# Fitting a minibinder to a Chryseobacterium immunity protein

A tyrosine at the end of a helix, flanked by a phenylalanine and a second tyrosine, is the landmark of this site on immunity protein 51 of a Chryseobacterium polymorphic toxin system. Facing it is a helical minibinder of 81 residues. All structures and binding effects described here are computed, and none has been measured.

Target sequence: MGIILNNNVVWGPKKAISEAFFEDISYIIKDKKDYDILQLEIDKSIFYYTWTLDYRNKSLSDLLLFSSLVDMLIEKFDEIYEDRLNENIIQVYKSSISDLRNILIKSIENY

Starting binder: SPLEGLSPEELLEFFVEMMREDLTPEERKNLPEKLANTPPEDVKDFIAIYGAFKGVELTEEEVEAIAQLIRSNKEFAALFQ

The binder's second helix lies against the target's aromatic run of F47, Y48 and Y49. Its third helix reaches target K44, Y48, T52 and the N-terminal region. Each variant is built on, and compared with, the working design, meaning the best one so far. The starting binder is the first to fill that role.

## Design 1: E27F+L31Y

In terms of predicted binding, E27F+L31Y is a large step backward. Both positions lie in binder helix 2, where E27 forms a salt bridge with target K15 and rests against Y49, while L31 touches target Y48 and Y49. The variant cannot be placed reliably on the target, so its contacts are unknown. Adding rings to an aromatic patch can look attractive, but these remove a charge partner and may crowd the helix.

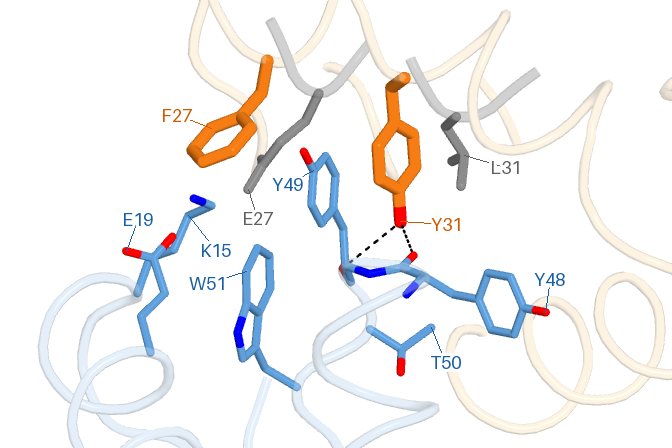
E27F+L31Y near target K15, E19, Y48 and Y49, with old side chains in gray, new ones in orange and target residues in blue. Here and below, any dashes link polar atoms that lie close in one sampled model; the text counts only contacts that most of the models share.

## Design 2: E27D+K34L

Once E27D+K34L is introduced, the binder is expected to bind much more weakly. Binder K34, also in helix 2, lies along target F47, Y48 and Y49, hydrogen bonding to the F47 backbone and to Y49. A leucine side chain cannot donate those bonds, and aspartate at 27 keeps the charge but shortens its reach. Either change could matter, and no dependable pose emerges to distinguish them.

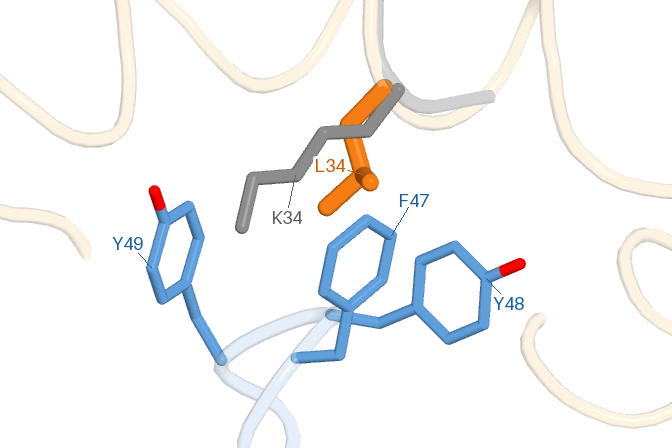
K34L beside target F47, Y48 and Y49, with the variant laid onto the earlier design's pose.

## Design 3: D22N+E27R

What is modeled here is D22N+E27R, and it appears to impair binding. In helix 1, binder D22 touches target M1 and makes a backbone hydrogen bond to K15, whereas N22 only grazes both. R27 trades the bridge to target K15 for one to E19 and lies against Y49 and W51. The new ion pair apparently does not repay what is lost around K15.

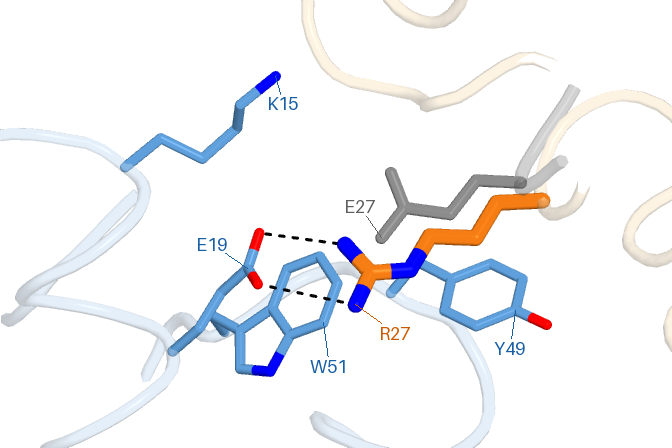
E27R with target K15, E19, Y49 and W51.

## Design 4: E27K+F46L

In silico, the affinity of E27K+F46L declines relative to the working design. Binder K27 pairs with target E19 but now sits near the like charge of K15, the reverse of glutamate's situation. In helix 3, L46 still touches target Y48, with a smaller side chain. Both charge reversals at 27 thus accompany a setback, suggesting that K15 is the more useful partner, although neither is tested alone.

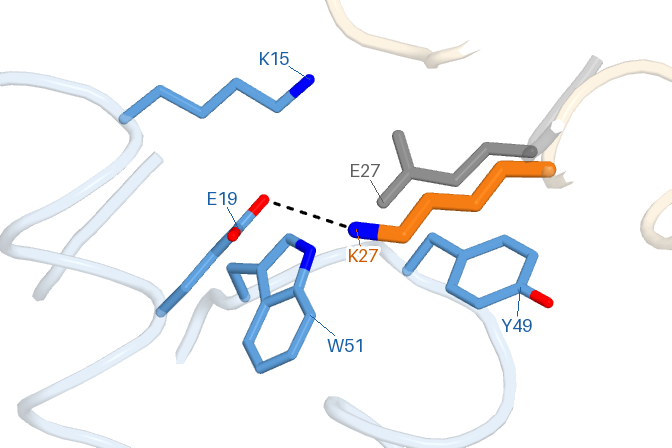
E27K among target K15, E19, Y49 and W51.

## Design 5: E27P+Y50F

For computed binding, E27P+Y50F is a major setback. Proline removes the charge that pairs with target K15 and may distort binder helix 2. In helix 3, Y50 touches target M1, and phenylalanine removes only its hydroxyl. Proline is the likelier culprit on chemical grounds, but the complex is too uncertain to confirm this.

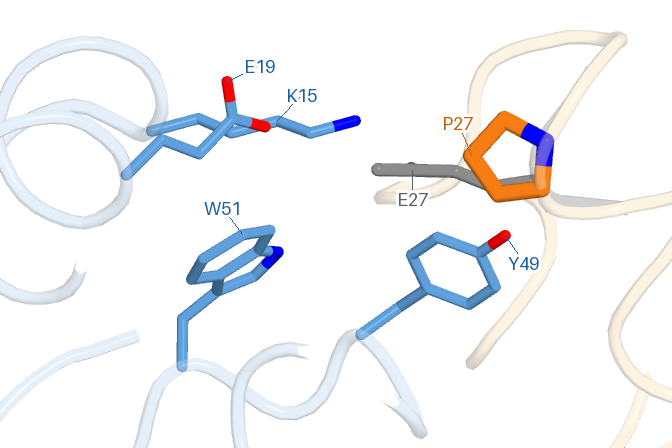
E27P near target K15, E19, Y49 and W51.

## Design 6: L11I+F53S

With L11I+F53S, the binder is predicted to bind more tightly, and this becomes the working design. Binder F53, in helix 3, spreads across target M1, G2, I4, V10, G12 and T52, whereas serine keeps only T52. Binder Y50 also leaves target M1, while I49 gains target T50. Position 11, in helix 1, has no lasting target contact before or after.

The contacts do not readily explain the gain. Removing the ring may let helix 3 settle better, or isoleucine may help the binder's own packing. A residue with many neighbors is not necessarily a favorable one.

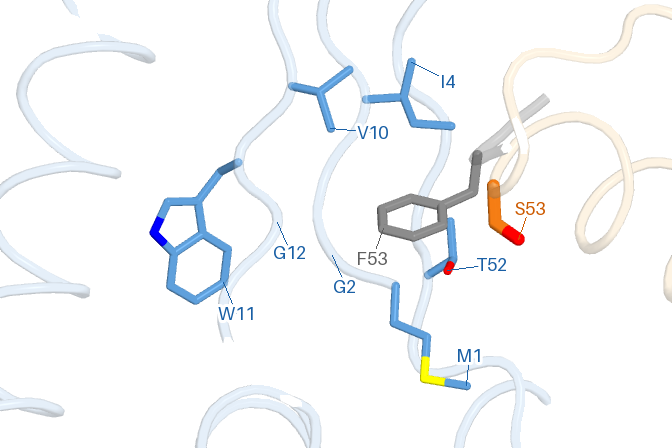
F53S with target M1, G2, I4, V10, G12 and T52.

## Design 7: N30F+L35I

Modeling N30F+L35I suggests that it weakens binding. In binder helix 2, N30 rests against target Y49, but the larger F30 hardly reaches it. I35 preserves leucine's contact with target Y48, while binder I49 loses target T52. The added ring finds no stacking partner, and a beta-branched residue at 35 may suit the helix less well.

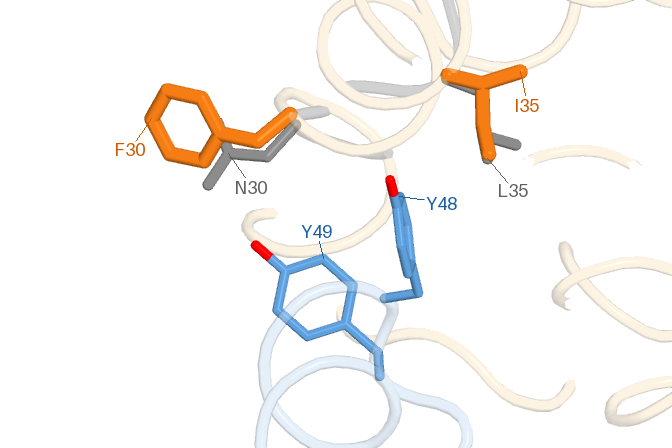
N30F+L35I beside target Y48 and Y49.

## Design 8: N30E+K34R

The computed affinity of N30E+K34R falls below that of the working design. Binder E30 adds a hydrogen bond to target Y49, and R34 retains lysine's bonds to Y49 and the F47 backbone. Elsewhere, binder D42 adds packing against target K44, and I49 loses target T50. These changes offer no clear explanation, and show that an extra hydrogen bond need not improve a design.

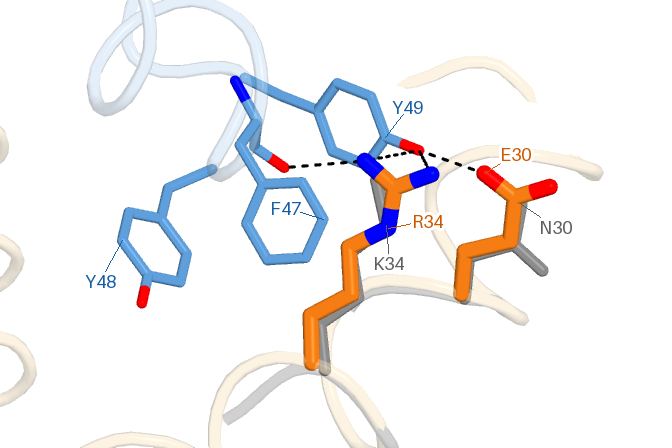
N30E+K34R against target F47, Y48 and Y49.

## Design 9: L31F+K34Y

In terms of predicted binding, L31F+K34Y is far behind the working design. Binder L31 and K34 fit aliphatic chains against the target's aromatic run, with lysine adding hydrogen bonds from its tip. The variant has no trustworthy docked arrangement. Two rigid rings probably cannot reproduce that fit.

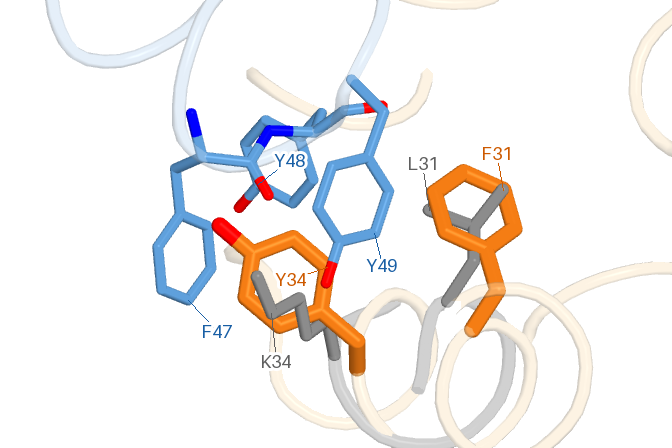
L31F+K34Y laid onto the earlier design's pose, beside target F47, Y48 and Y49.

## Design 10: I49L+V56I

Once I49L+V56I is introduced, tighter binding is expected, and both substitutions join L11I+F53S in the working design. Binder L49, in helix 3, touches target T50 and T52 just as isoleucine does. Loop position 56 makes no persistent target contact in either form. With the partners unchanged, the cause is unclear. Leucine may fit the threonines better or favor the helix, but V56I could also contribute.

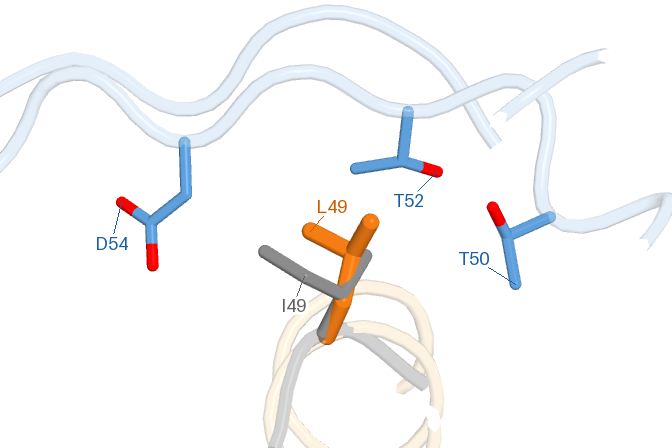
I49L with target T50, T52 and D54.

## Design 11: K34R+D45R

The modeled pair is K34R+D45R, and it appears to impair binding. Binder R34 keeps the hydrogen bonds to target F47 and Y49 but no longer lies against the Y49 side chain. In helix 3, D45 has no stable target partner, whereas R45 brings a positive charge close to target K44. Poorer packing and repulsion are both plausible costs.

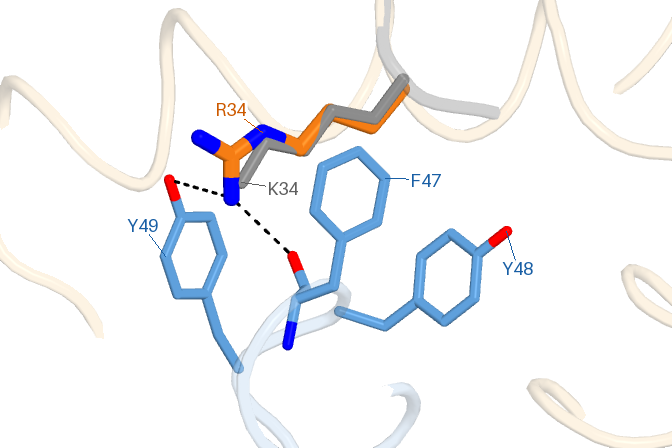
K34R beside target F47, Y48 and Y49.

## Design 12: D42H+A52P

In silico, D42H+A52P loses a great deal of affinity. Binder D42, in helix 3, forms a salt bridge with target K44, which histidine only brushes. A52 sits at the fringe of target I4, D54 and R56, and proline makes firmer contact with R56. Proline also lacks the backbone NH that supports a helix, so strain may compound the missing ion pair.

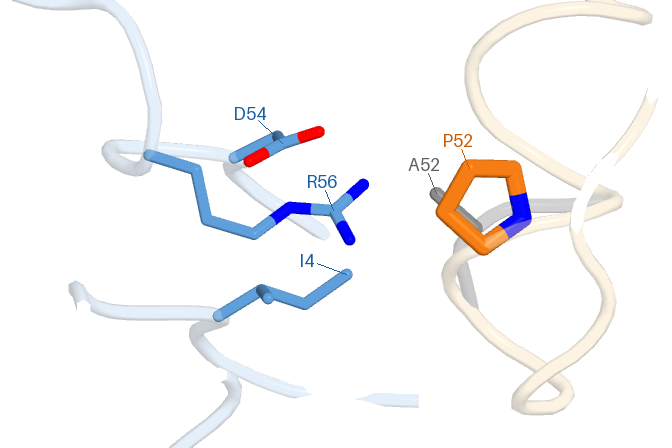
A52P near target I4, D54 and R56.

## Design 13: D42S+S53N

For predicted binding, D42S+S53N is a step backward. Binder N53 hydrogen bonds to target T52, where serine simply rests against it. S42, however, gives up the salt bridge and scarcely meets target K44. This second setback on replacing D42 suggests that its charge matters, though N53 may carry its own cost.

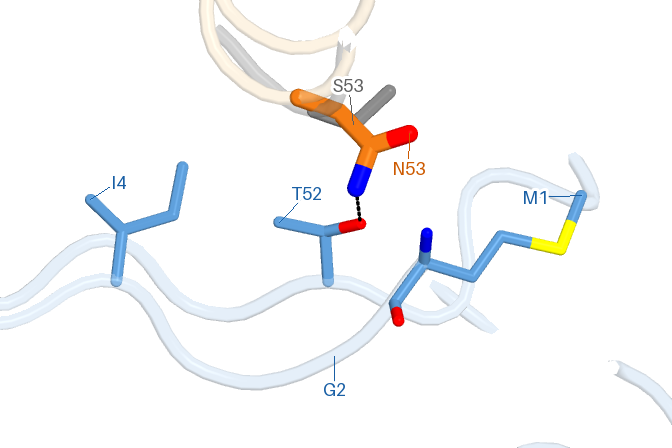
S53N with target M1, G2, I4 and T52.

## Design 14: N30K+K34R

With N30K+K34R, the binder is predicted to bind more weakly. Binder K30 maintains contact with target Y49, while R34 keeps its hydrogen bonds but loses packing on that ring. Arginine at 34 has now fared worse alongside three different substitutions. Its broad, flat tip may fit this spot less well than lysine's compact amine, even when the same bonds form.

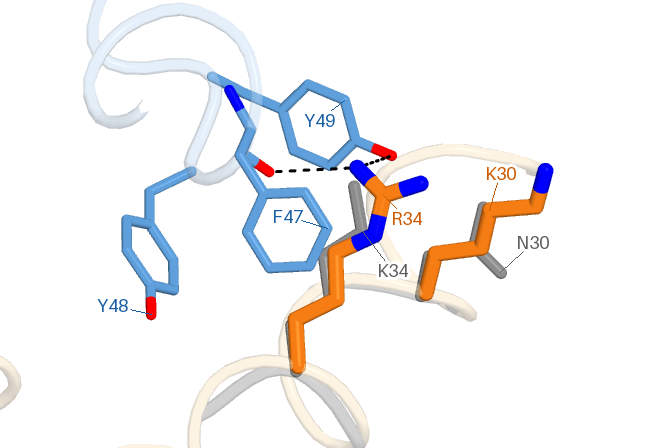
N30K+K34R against target F47, Y48 and Y49.

## Design 15: K34F+L35V

Modeling K34F+L35V points to severely impaired binding. Phenylalanine cannot supply binder K34's hydrogen bonds to target F47 and Y49, and valine shortens the side chain that meets target Y48. No reliable pose is found, so this reading rests on chemistry and the former contacts.

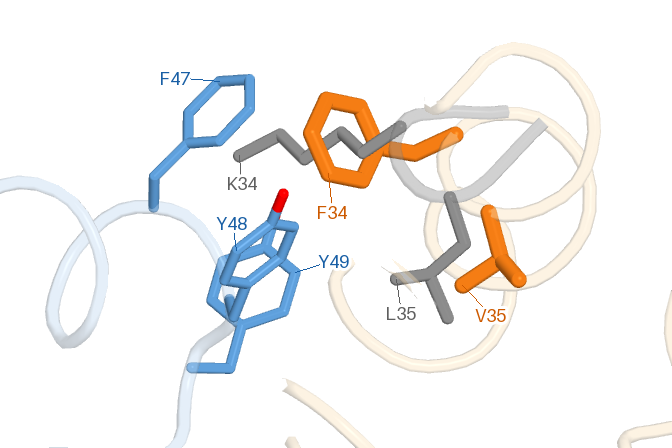
K34F+L35V near target F47, Y48 and Y49.

## Design 16: T24I+A52E

The computed affinity of T24I+A52E drops sharply. Binder loop position 24 only skims target K15 with either residue. E52 gains a salt bridge to target R56 but approaches the negative D54, and binder E57 loses its own bridge to R56. Binder K34 also loses contact with target Y48. The new acid seems to displace an existing partner while adding repulsion.

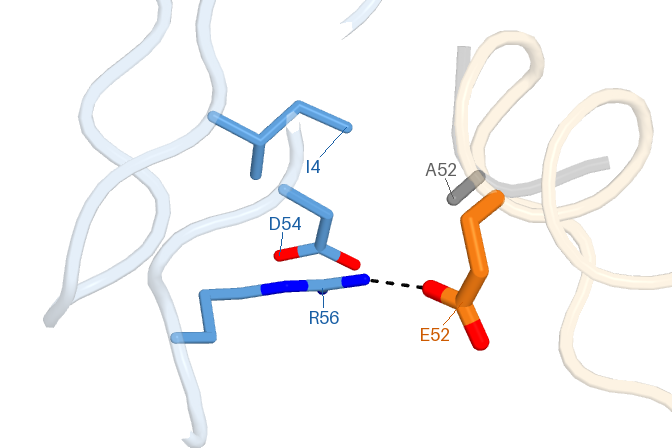
A52E among target I4, D54 and R56.

## Design 17: L31M+L35E

In terms of expected binding, L31M+L35E is a large loss. Both binder leucines touch target Y48, but M31 retains only Y49 and E35 has no consistent partner. Binder N30 also leaves target Y49, and K34 loses its Y48 packing and its hydrogen bond to Y49. A carboxylate on this nonpolar face probably loosens helix 2 from the target, though methionine may share the blame.

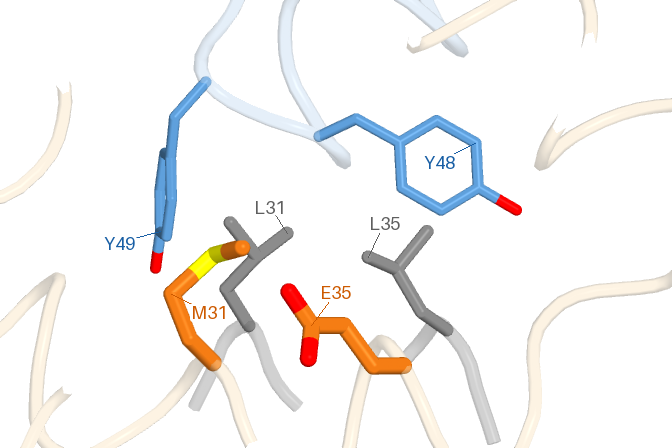
L31M+L35E beside target Y48 and Y49.

## What the target asks of a binder

The best design overall is design 10, which carries L11I+I49L+F53S+V56I. It is predicted to bind far better than the start, and its interface is modeled with confidence.

Final binder: SPLEGLSPEEILEFFVEMMREDLTPEERKNLPEKLANTPPEDVKDFIALYGASKGIELTEEEVEAIAQLIRSNKEFAALFQ

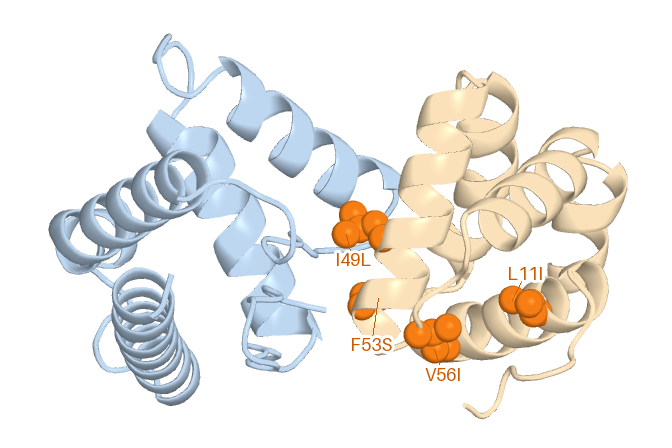
The whole final complex, with the target in pale blue, the binder in pale orange and side chains that differ from the start as orange spheres.

Because substitutions come in pairs, preferences at single positions remain inferences. At the center, the predictions favor aliphatic side chains against target F47, Y48 and Y49: leucines at binder 31 and 35, and a lysine at 34 that both packs and hydrogen bonds. Binder N30, T38 and F46 complete this patch. Around it they favor acids at 27, 42 and 57, paired with target K15, K44 and R56 respectively. Toward target T50 and T52, the preferred design has leucine at 49 and a small serine at 53.

The predictions disfavor new aromatic rings on the contact face of helix 2, every tested replacement for K34 including arginine, and an acid at 35. They also argue against giving up E27 or D42, putting proline in the interface helices, and adding like charges beside target K44 or D54.